The target is the probable 3-mercaptopyruvate sulfurtransferase (tum1) of Schizosaccharomyces pombe.

Target sequence: MFSVGKKISFILPIKGVLQKLKDNAQKTVLLDATWYLPTDTKNGKKEYLESRLPGAQYFDIDEAKDHKNPLPHMLPPADEFASYVGKLGIDRNTNVIIYDRKGFFSSPRVFWTFKVFGHEHVFLFPNAFNAWKTEGLELETGEPRTPKPVVYEGAKLNKDLVASFDDIVKVIESPDAAGVHIVDARAHERFLGNVPESRPGLASGHIPTSINIPFTETTAAGITAPKPEEDLEKVFSSHGLTDKSVPIITSCGSGVTASVLFAALKECGFKDVRVYDESWSGYGKRANEDSSLLATGP

Starting minibinder sequence: DLTEVYKYIIMAYWLFELAREYLEEGKYDRALQLVNLALKYAHRAHELSKKYGHTDLAEEAKRMIEEIEKLRQEIEDAMQS

Every structure and every verdict on binding here comes from computation, not experiment.

## Design 1: Tyr6Glu/Ile10Met

Both substitutions fall in the binder's first helix, where Tyr6 has no steady partner and Ile10 rests against target Leu18 and Lys22. Predicted binding is weaker, and the starting design remains the running best. No reliable bound arrangement emerges, so the contacts cannot show which substitution is responsible.

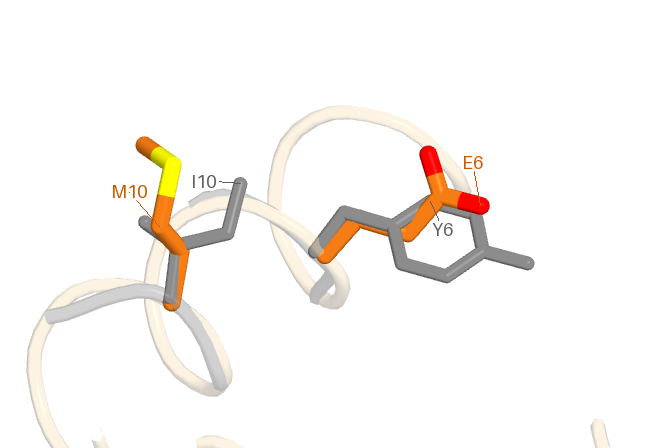
Tyr6Glu/Ile10Met, with the old binder overlaid on the new pose, old side chains gray and new ones orange; target residues, otherwise blue, are too distant to appear. These views use one predicted model apiece and draw its polar contacts as dashes; only those that persist from model to model count as bonds in the text.

## Design 2: Glu17Leu/Leu34Met

Binder Glu17, in helix 1, makes no lasting contact, while Leu34, in helix 2, grazes target Glu140. The design comes out far ahead in the prediction and becomes the running best. Leu17 and nearby binder Tyr13 now meet target Ala25 and Gln26, and Met34 lies against target Glu140. Either the added packing or the removal of a negative charge could explain the gain.

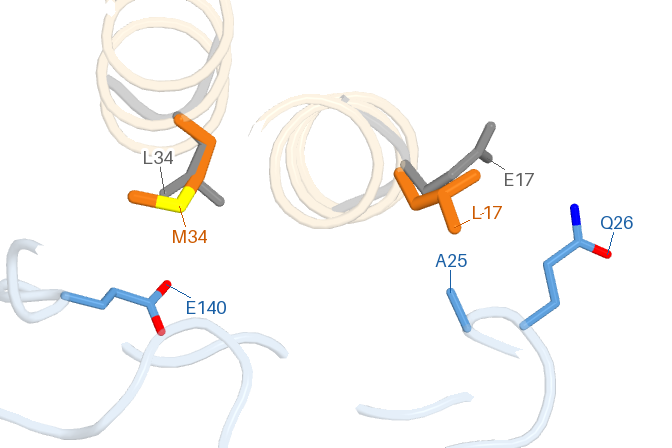
Glu17Leu/Leu34Met beside target Ala25, Gln26 and Glu140.

## Design 3: Tyr22Trp/Glu25Phe/Met34Asp

Late in helix 1, binder Tyr22 hydrogen-bonds to target Glu140 and the backbone of Glu143 and Arg145. Binder Glu25 bonds to target Thr146's backbone, and Met34 touches target Glu140. The substitutions are predicted to be tolerated, without gain, and are not kept. Trp22 loses the hydrogen bonds but still covers target Pro144 and Arg145, while Phe25 reaches target Lys148. Asp34 sits near the like charge of target Glu140 but pairs with Arg145, so gains and losses may cancel.

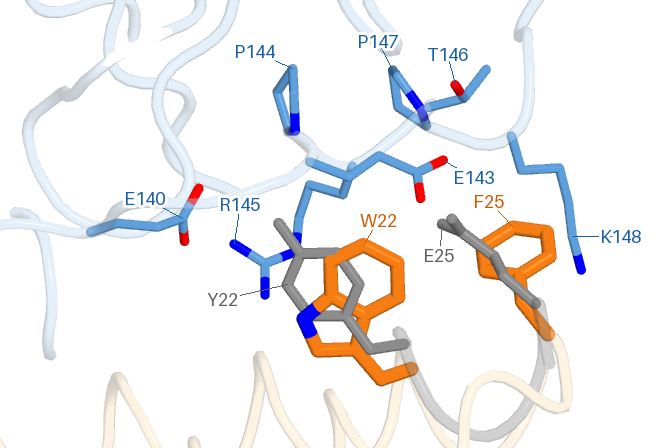
Tyr22Trp/Glu25Phe along target Glu140 and Glu143 through Lys148.

## Design 4: Tyr6Glu/Leu17Gln/Met34Leu

In the running best, Tyr6 brushes target Lys22, Leu17 contacts target Ala25 and Gln26, and Met34 meets target Glu140. This design is expected to be a stronger binder, and all three substitutions are carried forward. Glu6 and Gln17 have no steady partners, Leu34 holds the Glu140 contact, and binder Trp14 regains a contact with target Thr28.

Packing by Leu17 thus appears dispensable, suggesting that Design 2 profited from losing Glu17. Because Glu6 is accommodated here, Ile10Met becomes the likelier culprit in Design 1.

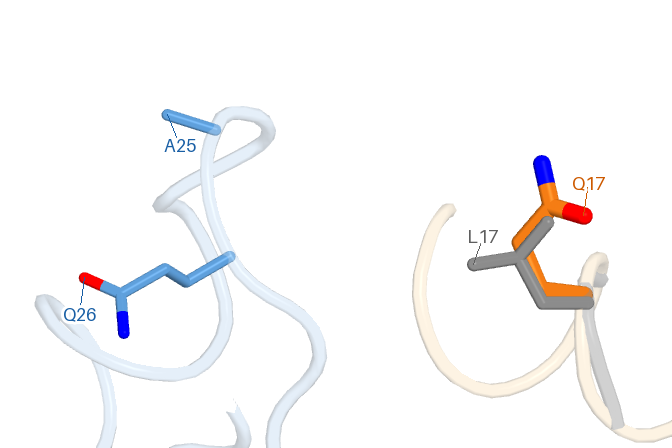
Leu17Gln beside target Ala25 and Gln26.

## Design 5: Gln17Glu/Tyr41Trp

Binder Gln17 has no regular contact, whereas Tyr41, in helix 2, leans on target Leu137 and hydrogen-bonds to the backbone of Glu138. Predicted binding is much weaker, and the pair is discarded. The binder can no longer be placed with confidence. Tryptophan is bulkier than tyrosine and lacks its hydroxyl, which may spoil the fit, but the restored charge at position 17 could also contribute.

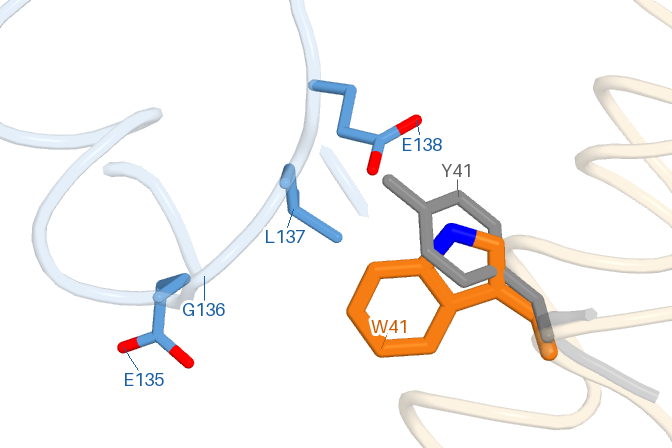
Tyr41Trp with target Glu135, Gly136, Leu137 and Glu138.

## Design 6: Tyr13Glu/Gln17Glu

In helix 1, Tyr13 only skims target Asn24, and Gln17 lacks a partner. The design probably falls behind in the prediction, so the running best stands. Neither glutamate gains a contact, and farther along the helix binder Leu18 and Tyr22 lose some of their hold on the target. Extra negative charge may be unwelcome here, although no direct repulsion is evident.

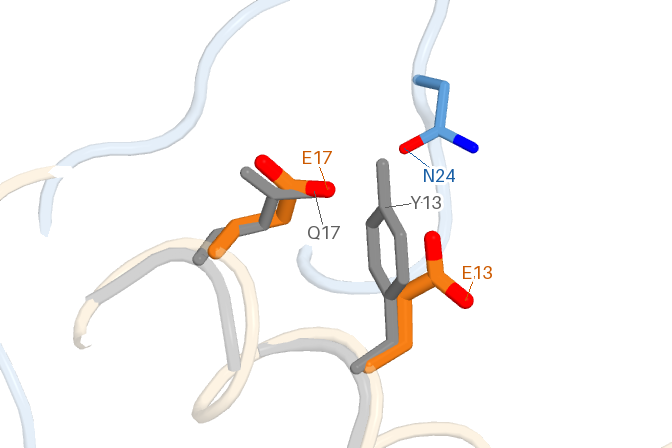
Tyr13Glu/Gln17Glu near target Asn24.

## Design 7: Leu15Ile/Leu34Met

Binder Leu15, in helix 1, sits against target Pro54, and Leu34 against target Glu140. Predicted binding is essentially unchanged, and neither substitution is adopted. Both new side chains keep the same partners, suggesting that these sites accept different nonpolar shapes of similar size.

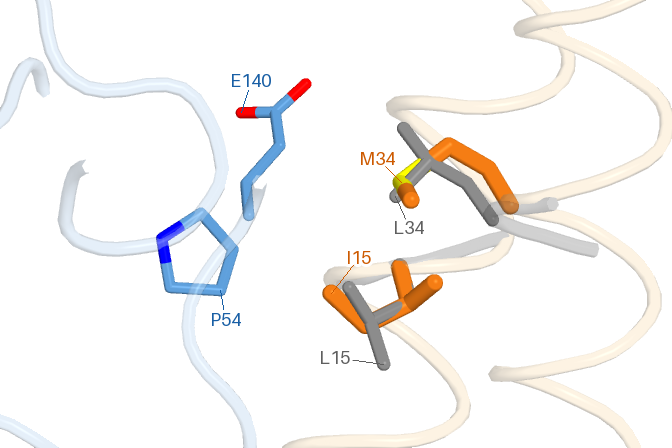
Leu15Ile/Leu34Met with target Pro54 and Glu140.

## Design 8: Met11Tyr/Gln17Glu

Met11, in the binder's first helix, nestles among target Leu18, Trp132 and Leu137; Gln17 makes no consistent contact. The design scores far below the running best and is dropped. Tyr11 gives up target Leu18, reaching Pro54 and the backbone of Glu138 instead, while Glu17 just grazes target Gln26. Binder Lys7, Ile10 and Trp14 each lose some packing. A rigid ring with a polar tip plausibly suits this hydrophobic patch less than flexible methionine, though Glu17 may share the blame.

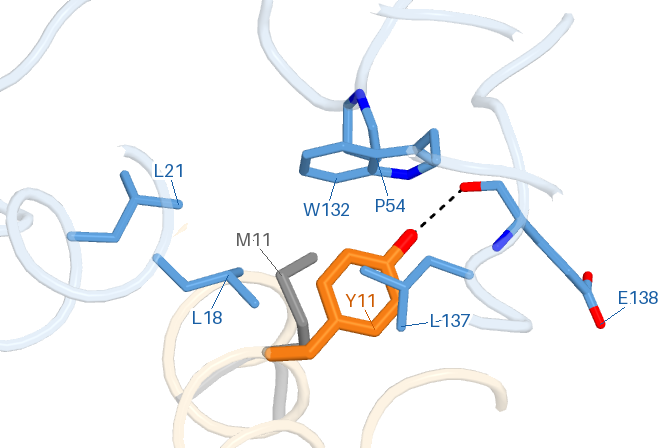
Met11Tyr among target Leu18, Leu21, Pro54, Trp132, Leu137 and Glu138.

## Design 9: Tyr13Leu/Leu15Ile

Binder Tyr13 lies just within reach of target Asn24, and Leu15 rests on target Pro54. The pair is predicted to be advantageous, giving a new running best. Ile15 keeps the proline contact, while Leu13 has no steady partner. Since Leu15Ile brings no evident gain in Design 7, position 13 is the likelier source. The contacts offer no explanation, but leucine favors a helix more than tyrosine does and may steady the binder.

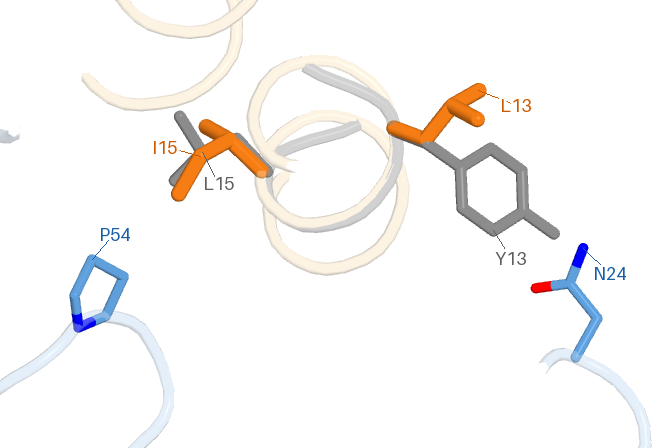
Tyr13Leu/Leu15Ile with target Asn24 and Pro54.

## Design 10: Leu13Tyr/Arg72Leu

Neither Leu13 nor Arg72, in the binder's third helix, engages the target consistently. Predicted binding is slightly weaker, and the running best is retained. Tyr13 again brushes target Asn24, and Leu72 finds no partner. This agrees with a preference for leucine at position 13, although the effect of Arg72Leu cannot be separated.

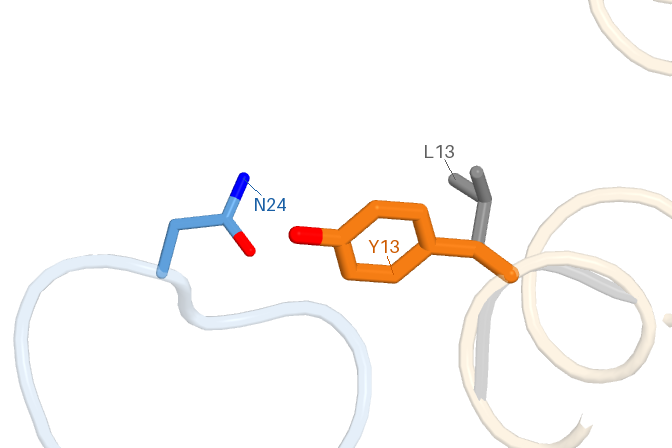
Leu13Tyr near target Asn24.

## Design 11: Ile15Leu/Arg20Glu/Leu34Met

Binder Ile15 contacts target Pro54, Arg20 in helix 1 has no steady partner, and Leu34 now only skims target Glu140. The design scores about level with the running best and does not replace it. Leu15 keeps the proline contact, Met34 packs more fully against Glu140, and Glu20 stays unengaged. An added acid is evidently acceptable at some helix 1 positions.

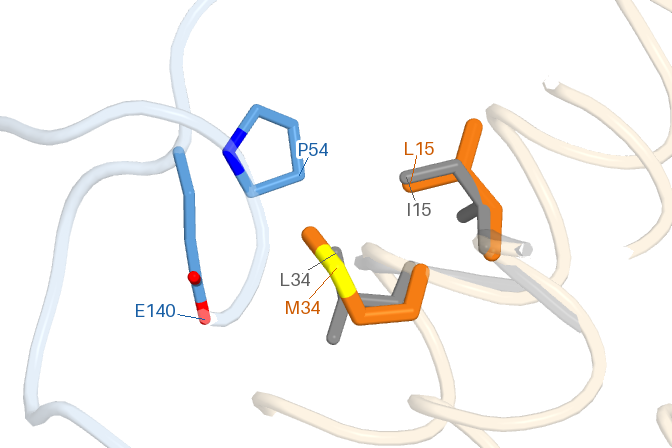
Ile15Leu/Leu34Met beside target Pro54 and Glu140.

## Design 12: Ile15Leu/Gln17Glu

Here again Ile15 starts against target Pro54, and Gln17 without a partner. The design comes out slightly behind in the prediction and is set aside. Leu15 preserves the contact, and Glu17 adds none. As leucine and isoleucine seem interchangeable in Designs 7 and 11, the small cost more likely comes from the acid. By inference, the aromatic substitutions account for much of the large losses in Designs 5 and 8.

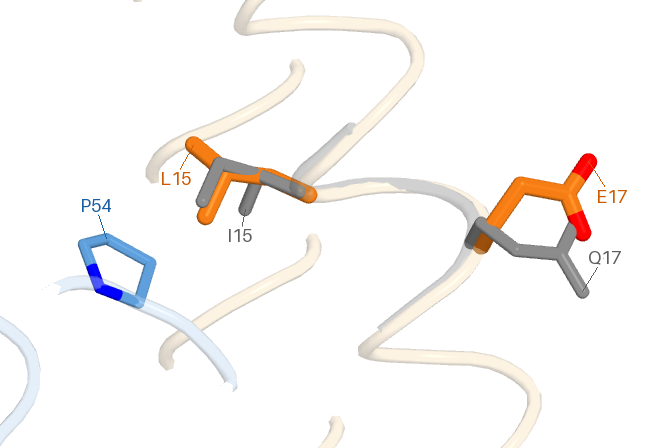
Ile15Leu/Gln17Glu with target Pro54.

## Design 13: Leu13Tyr/Ile15Leu/Gln17Asp

Of these three binder residues, only Ile15 steadily touches the target, at Pro54. The result is expected to be a weaker binder and is not carried forward. Leu15 still meets the proline, and Tyr13 and Asp17 make no lasting contacts, leaving the loss unexplained at the interface. Aspartate's charge, its poor helix-forming tendency and the removal of Leu13 could all contribute.

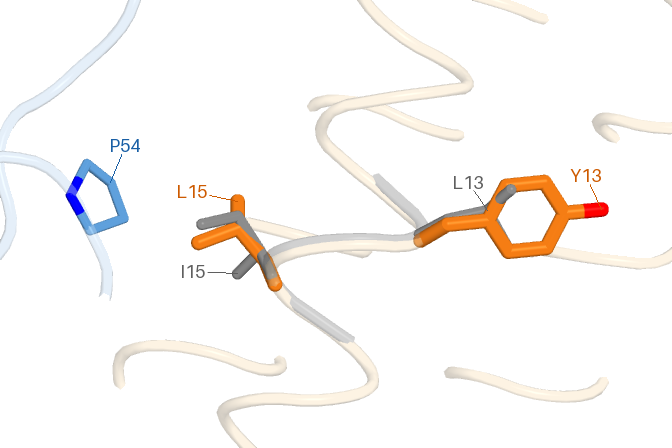
Leu13Tyr/Ile15Leu with target Pro54.

## Design 14: Lys27Gln/Leu37Asn

Lys27, in a binder loop, forms a salt bridge with target Glu143 and bonds to the backbone of Pro144. Leu37, in helix 2, lies against target Glu138. The substitutions are predicted to be damaging and are rejected. Gln27 shifts to target Arg145 and Thr146, and Asn37 hydrogen-bonds to target Glu138. These neutral polar groups apparently fail to repay the lost charge pairing and nonpolar packing.

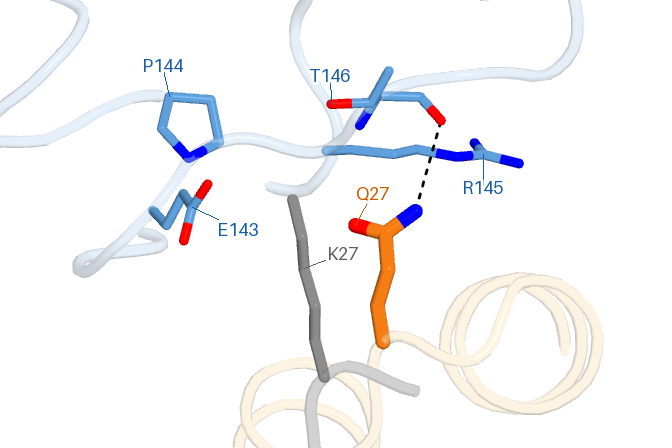
Lys27Gln beside target Glu143, Pro144, Arg145 and Thr146.

## What the target wants

The overall best is Design 9, which carries Tyr6Glu/Tyr13Leu/Leu15Ile/Glu17Gln relative to the start and is predicted to bind far more strongly.

Final sequence: DLTEVEKYIIMALWIFQLAREYLEEGKYDRALQLVNLALKYAHRAHELSKKYGHTDLAEEAKRMIEEIEKLRQEIEDAMQS

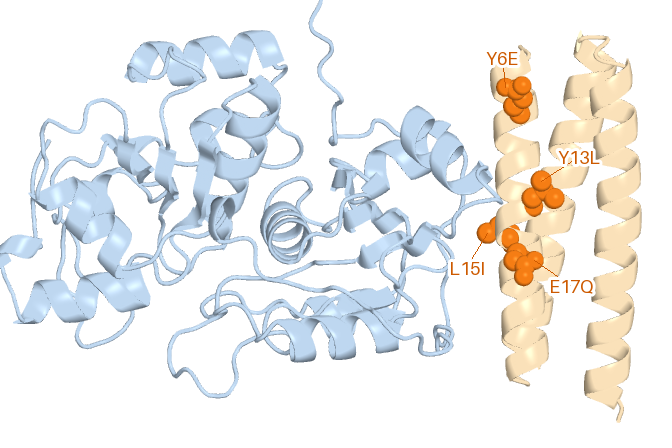
The final complex, with the target pale blue, the binder pale orange and side chains that differ from the start as orange spheres.

The predictions favor a nonpolar face on binder helix 1. Ile10, Met11 and Trp14 cover target Leu18, Leu21, Trp132 and Leu137, while binder Leu18 and either isoleucine or leucine at position 15 meet target Pro54.

Around this core, the favored design answers charge with charge. Binder Lys7, Lys27, Arg30 and Lys40 pair with target Glu135, Glu143, Glu140 and Glu138, respectively, and binder Glu21 and Glu24 with target Arg145 and Lys148. Binder Tyr22 and Tyr41 combine packing with backbone hydrogen bonds, and Leu37 adds nonpolar contact. Many of these roles rest on the modelled structure alone.

At the edge of the interface, the predictions lean toward leucine at binder position 13 and an uncharged residue at 17. They disfavor designs with an acid at 17, methionine at 10, tyrosine at 11, tryptophan at 41, or neutral amides at both 27 and 37, although none of these substitutions is tested alone.